The target was bacterial ferrous iron transport protein A: MVLQEKILLKDTVDDLKVKLVKVDAGQMLKARLAAMGLLPGVEFRVINNNHPGPLVIDLKGARIALGRGMAGKIFVKTSDHLKI

Starting antibody Fv, with heavy (HC) and light (LC) chains each numbered sequentially: VH: EVQLQESGPSLVKPSQTLSLTCSVTGDEISWGGWSWIRKFPGNKLEYMGYIGILGKTGYHPSLKSRISITRDTSKNQYYLQLNSVTTEDTATYYCASDSKRVWGAGTTVTVSS VL: DIVLTQSPATLSVTPGDSVSLSCRASQSIGLRLHWYQQKSHESPRLLIKYGYFLNSGIPSRFSGSGSGTDFTLSINSVETEDFGMYFCQQSYKYIYTFGGGTKLEIK

All structures, and all gains, losses and ties in binding, were computed rather than measured.

Design 1 carried HC K56V, D98E and S99G, and predicted affinity was flagged as down. In the starting design, HC D98 hydrogen-bonded to and lay against target H51, HC S99 rested on target D14, and HC K56 grazed target P52. The variant could not be placed reliably on the target, so its contacts were unknown.

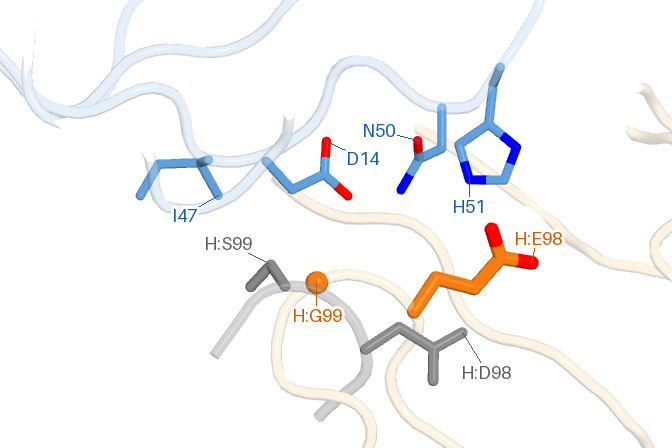
HC D98E and S99G near target D14 and H51, with old side chains gray, new ones orange and target residues blue. These views use one predicted model apiece and draw its polar contacts as dashes; some don't hold up in repeat predictions, and the text doesn't count them.

Design 2 tested HC G33Q, HC I53V and LC R32G, and modelled binding worsened. HC I53 had covered target G53 and P54, while HC G33 skimmed target H51 and LC R32 skimmed target V13 and N50. With no dependable model of the new complex, no single substitution could be blamed.

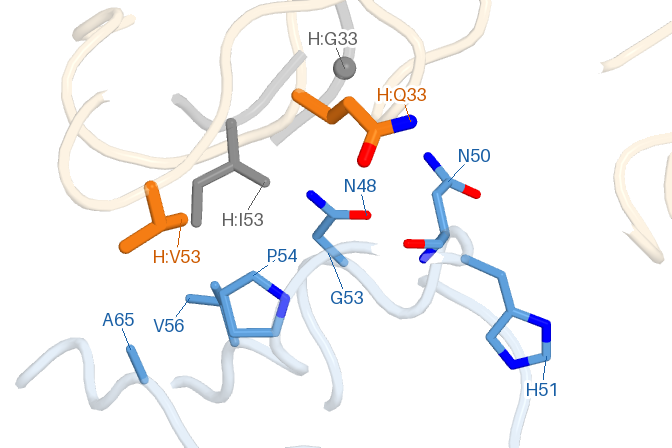
HC I53V and G33Q near target H51, G53 and P54.

Predicted affinity following HC D27G, HC L54V and LC Y50F, in design 3, turned out lower. The substitutions removed the HC D27 carboxylate that paired with target R63, and the hydroxyl of LC Y50, a residue that hydrogen-bonded to target N50 and the D14 backbone. HC L54 had only brushed target P54. The polar losses were plausible causes, though the binding mode was uncertain.

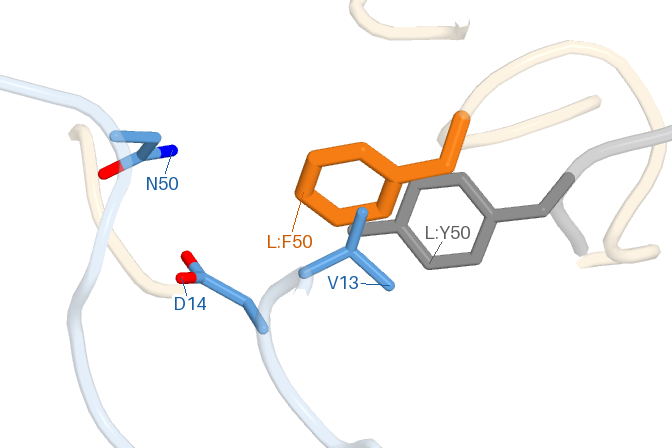
LC Y50F beside target V13, D14 and N50.

LC F53L, Y94W and Y96H made design 4 a weaker predicted binder than the start. LC F53 had leaned on target D80, and LC Y96 had just reached target N50. LC Y94 had both rested on and hydrogen-bonded to target H51, a bond tryptophan might not reproduce, but no trustworthy structure emerged to check this.

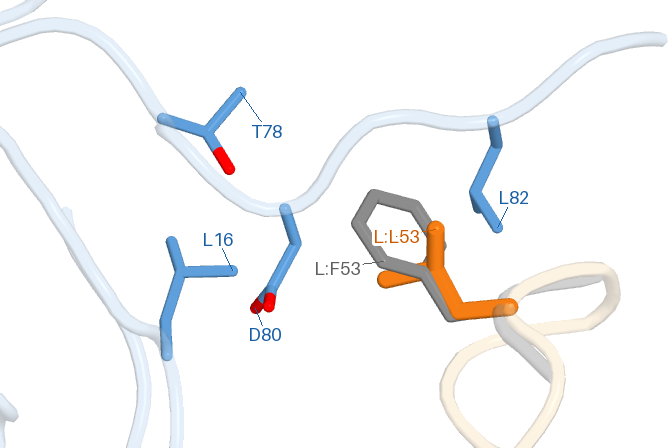
LC F53L, overlaid on the earlier design's pose, near target D80 and L82.

In design 5, HC Y50K and I53T were a predicted loss for binding. HC Y50 had lain against target H51, and HC I53 against target G53 and P54. Charged and polar replacements may have suited this compact, proline-containing loop poorly, although their placement was unresolved.

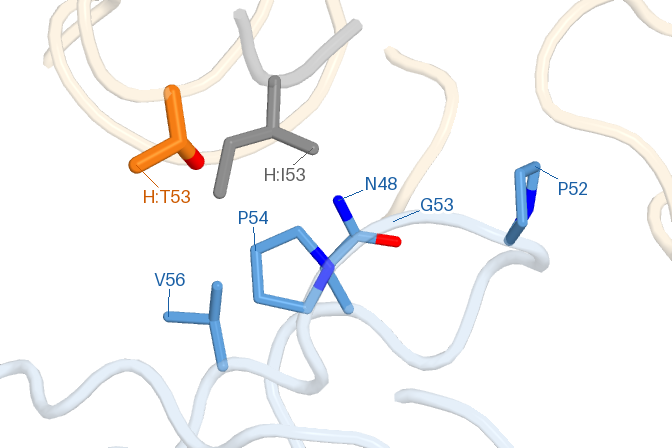
HC I53T near target P52, G53 and P54.

In design 6, HC I53V, HC L54F and LC Y96R made for a better predicted binder, and all were kept. In CDR-H2, HC V53 sat against target N48 and P54, and HC F54 pressed on P54 where leucine had hardly reached. Aromatic rings often pair well with proline. LC R96 lightly met target N50 and H51, and LC Y94 gained contact with target N50 and P52. HC K100 also no longer lay near the like-charged target R63. Any of these could have helped.

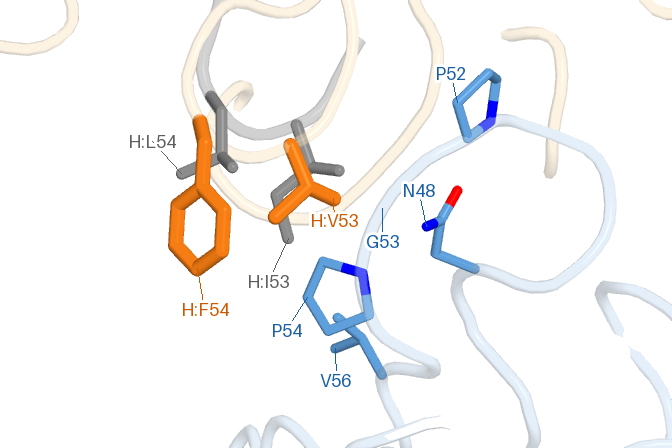
HC I53V and L54F near target N48 and P54.

Design 7 added HC Y50V, HC D98Y and LC R32S, and predicted affinity was flagged as sharply down from design 6. HC Y50 had covered target H51 and P52, while HC D98 hydrogen-bonded to H51 and LC R32 to target N50. Disturbing so much around one loop probably explained the fall, but the new complex could not be modelled with confidence.

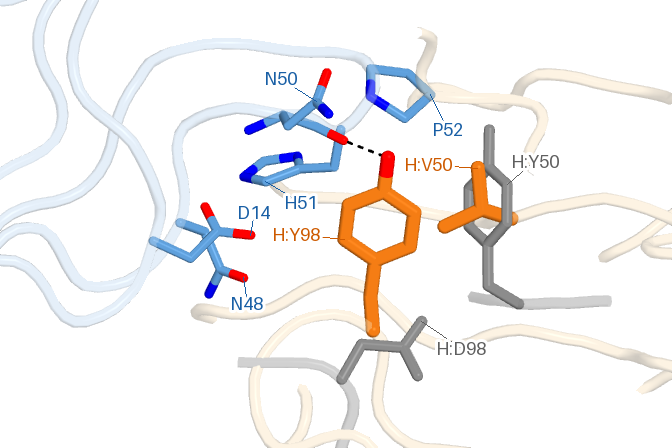
HC D98Y and Y50V around target N50, H51 and P52.

Design 8 tested HC S99N alone, and modelled binding improved, so it was carried forward. Serine in this CDR-H3 position had by then only skimmed target D14, D15 and I47. The longer asparagine, whose amide both donates and accepts hydrogen bonds, rested on D14 and bonded to target D14, N48 and the I47 backbone. LC S91 gained a bond to target N50. Together these apparently outweighed the loss of LC Y50's bonds to N50 and the D14 backbone.

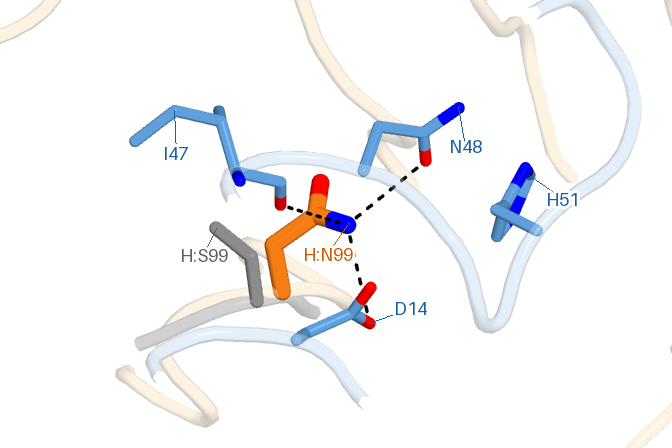
HC S99N among target D14, I47 and N48.

Predicted affinity following HC G32L and LC F53Y turned out higher, making design 9 the best design so far. Their own contacts explained little: HC L32 grazed target I47 and N48, and LC Y53 lay on target L82 where phenylalanine had also met D80 and H81. The benefit may have been indirect, since the HC W31 backbone now hydrogen-bonded to target N48 and HC N99 settled against it. LC R32 and S91, however, lost their bonds to target N50.

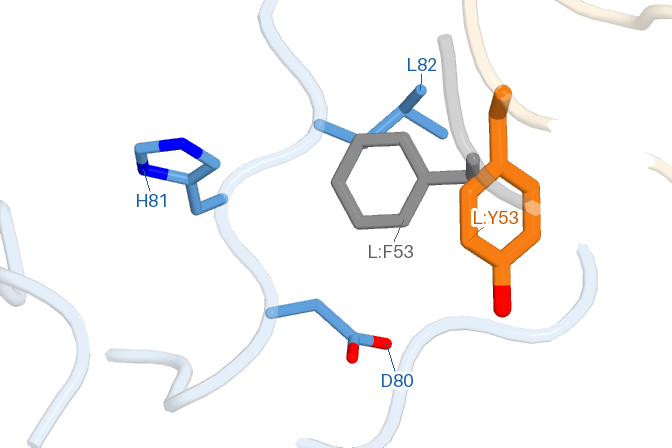
LC F53Y beside target D80, H81 and L82.

HC D98E, LC R32N and LC K49L left design 10 predicted to be far inferior to design 9. HC E98 still touched target H51 but lacked aspartate's hydrogen bond. LC L49, in the framework, traded a salt bridge with target D15 for contact with target I84, and LC N32 lost arginine's light touch. The bonds from HC W31 to target N48 and LC R96 to target N50 also disappeared. New nonpolar contact seemed a poor substitute for these combined polar losses.

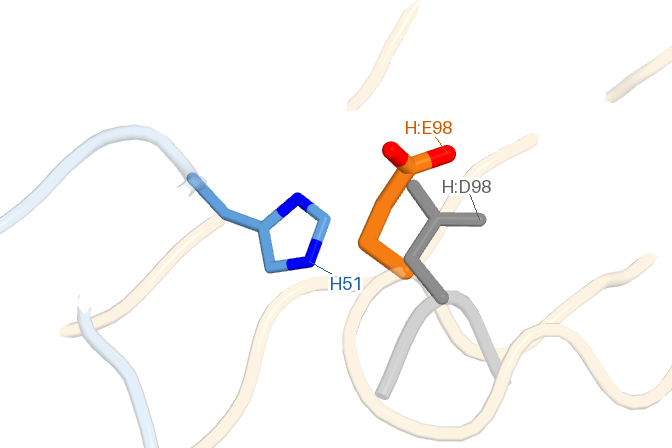
HC D98E beside target H51.

In design 11, HC G33Q, K56I and D98N were a predicted gain for binding and were retained. Glycine had offered no side chain, whereas HC Q33 in CDR-H1 lay against target N50 and hydrogen-bonded to the H51 backbone. HC N98 gave up aspartate's bond to H51 and only brushed target D14 and N50, while HC I56 met target P52 as lysine had. Glutamine may have taken over the hold on H51. Since G33Q had also appeared in design 2, its value possibly depended on its neighbours.

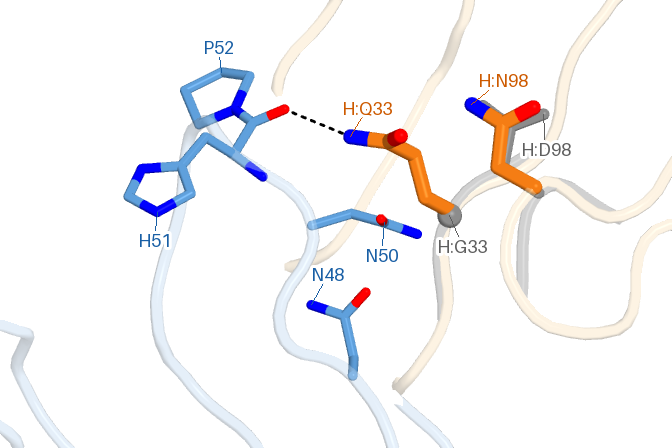
HC G33Q and D98N near target N50 and H51.

In design 12, HC R101L, LC L31I and LC Y94G made for a better predicted binder, which became the best design so far. HC position 101 had no lasting contact before or after, and the light touch of LC position 31 moved from target K83 and I84 to V13. LC G94 gave up most of tyrosine's contact with target H51 and P52. Meanwhile LC R32 gained hydrogen bonds to target N50 and the T12 and N49 backbones. Removing the ring may have let the light chain settle differently, though no substitution was isolated.

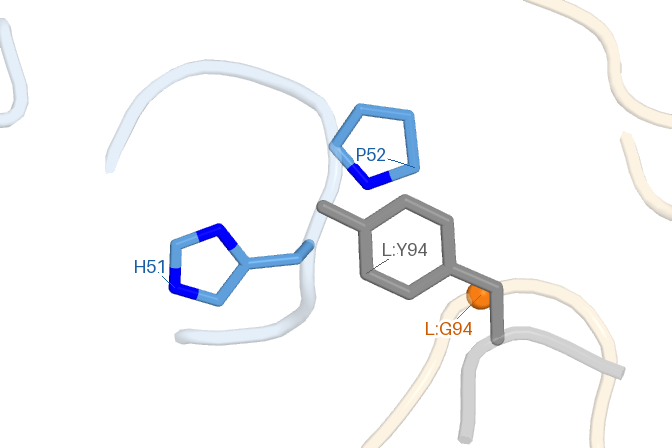
LC Y94G beside target H51 and P52.

Design 13 carried HC V53A, N98F and N99L, and predicted affinity was flagged as steeply down. HC V53 had rested on target P54, HC N98 lay near target D14 and N50, and HC N99 bonded to target D14 and N48. No reliable structure resulted, but hydrophobic side chains could not have supplied those bonds and probably suited this polar patch badly.

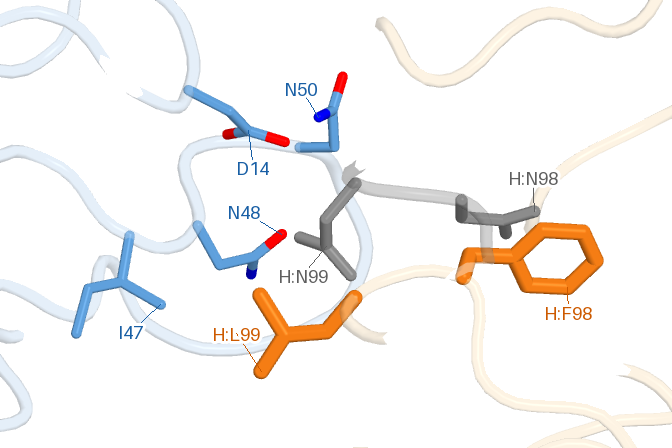
HC N99L and N98F near target D14, N48 and N50.

Design 14 tested LC Y52F, and modelled binding held about level, so design 12 stayed. Tyrosine had grazed target K83 and I84, whereas phenylalanine lay against K83. Neighbouring LC Y53 exchanged contact with I84 for a bond to the target H81 backbone. The hydroxyl at LC position 52 appeared dispensable.

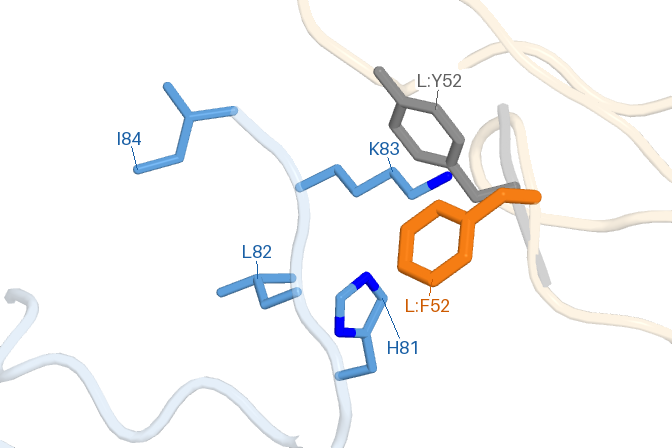
LC Y52F near target K83 and I84.

Predicted affinity following HC I56L, LC Y52W and LC Y53F, in design 15, turned out essentially unchanged, and none was kept. HC L56 skimmed target P52 and G53 as isoleucine had. The larger LC W52 covered target H81 and K83, and LC K49 paired with target D15, but LC F53 lost tyrosine's close fit to target L82 and I84. Gains and losses may have cancelled along the target's C-terminal tail.

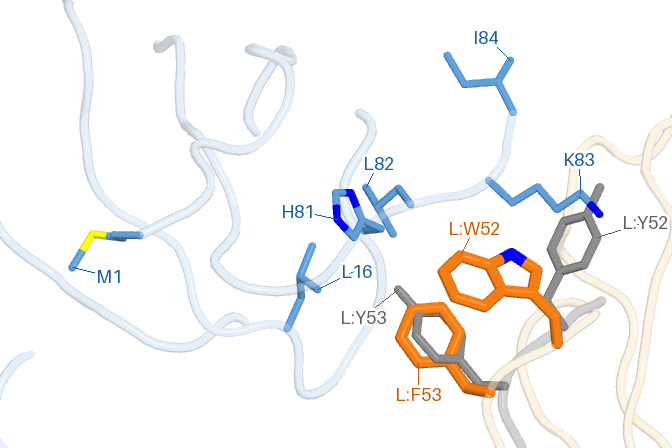
LC Y53F and Y52W along target H81, L82, K83 and I84.

HC D27S, HC N99G and LC Y52G made design 16 a far weaker predicted binder than design 12. HC S27 lost the salt bridge with target R63, and HC G99 lost the bonds to target D14 and N48. LC G52 left the tail, and LC Y50 lost its bond to the D14 backbone. Design 8 pointed to the missing asparagine as a likely contributor.

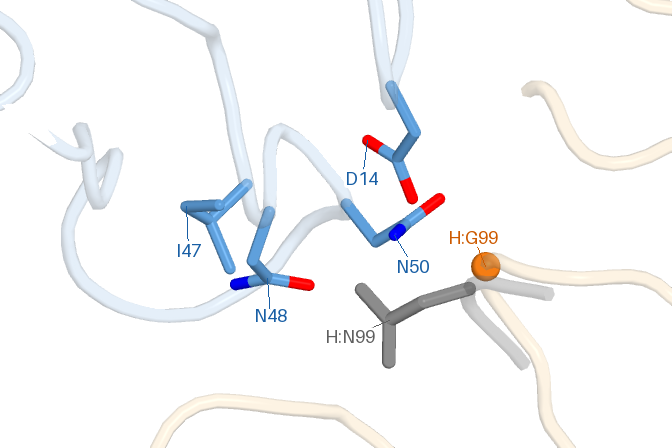
HC N99G near target D14, N48 and N50.

In design 17, HC D27E, LC Y50K and LC R96L were a large predicted loss for binding. Despite keeping the charge, the longer HC E27 no longer formed the salt bridge with target R63. LC L96 could not replace arginine's bond to target N50, and LC R32 lost its bond there too. LC K50 preserved tyrosine's contact with target V13 and its bond to the D14 backbone, so the other substitutions were likelier causes.

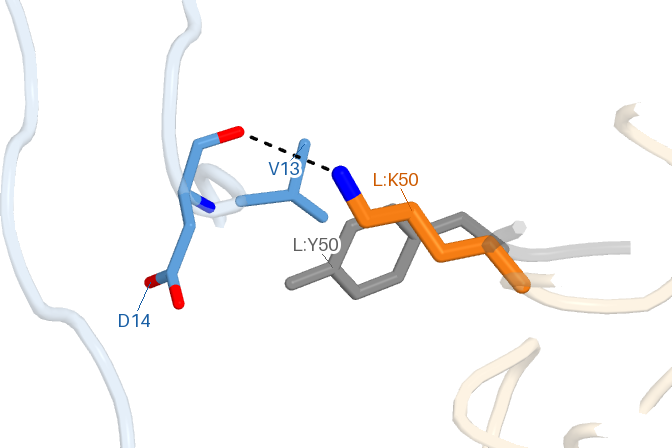
LC Y50K beside target V13 and D14.

In design 18, HC F54D and LC R32K made for a roughly unchanged predicted binder and were not kept. HC D54 lost the ring's contact with target P54, and LC K32 lost arginine's bonds to target T12, N49 and N50. LC K49 gained a salt bridge with target D15, and HC N99 settled on target N48. Either these compensated, or the lost contacts mattered less than they appeared to.

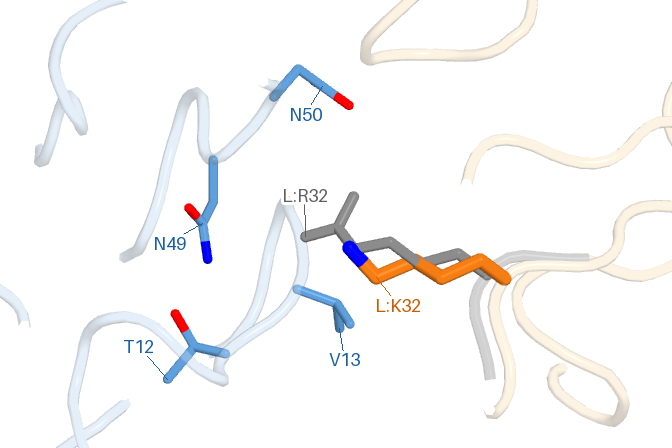
LC R32K near target T12, N49 and N50.

Design 12 was the best overall, with a confidently modelled interface and predicted binding far better than at the start: VH: EVQLQESGPSLVKPSQTLSLTCSVTGDEISWLQWSWIRKFPGNKLEYMGYIGVFGITGYHPSLKSRISITRDTSKNQYYLQLNSVTTEDTATYYCASNNKLVWGAGTTVTVSS VL: DIVLTQSPATLSVTPGDSVSLSCRASQSIGIRLHWYQQKSHESPRLLIKYGYYLNSGIPSRFSGSGSGTDFTLSINSVETEDFGMYFCQQSYKGIRTFGGGTKLEIK

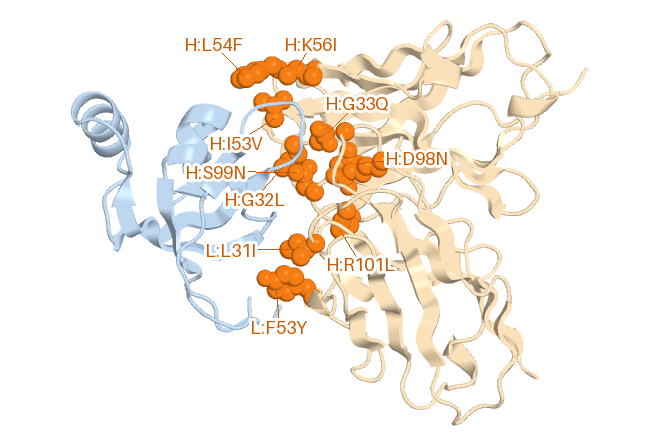
The final complex, with the target pale blue, the binder pale orange and side chains that differ from the start as orange spheres.

The predictions favored well-placed polar side chains at the centre of this site. The clearest case was asparagine at HC 99, bridging target D14 and N48. With support only from combined substitutions, they also favored aspartate at HC 27 for target R63, glutamine at HC 33 for the target H51 backbone, and arginine at LC 96 for target N50. HC K100 paired with target D15 in the final model.

Around that centre, the favored design used aromatic or other nonpolar contacts: HC W31 on target V56 and R63, HC Y50 on target P52, HC V53 on target P54, and LC Y50 on target V13. LC 94 needed no ring, and LC 52 and 53 accepted other aromatics beside the target's tail. HC F54 and LC R32 could be replaced together at little predicted cost. The combinations to avoid were those that put hydrophobic residues at HC 98 or 99, lengthened the aspartate at HC 27 or 98, or stripped away several polar contacts at once.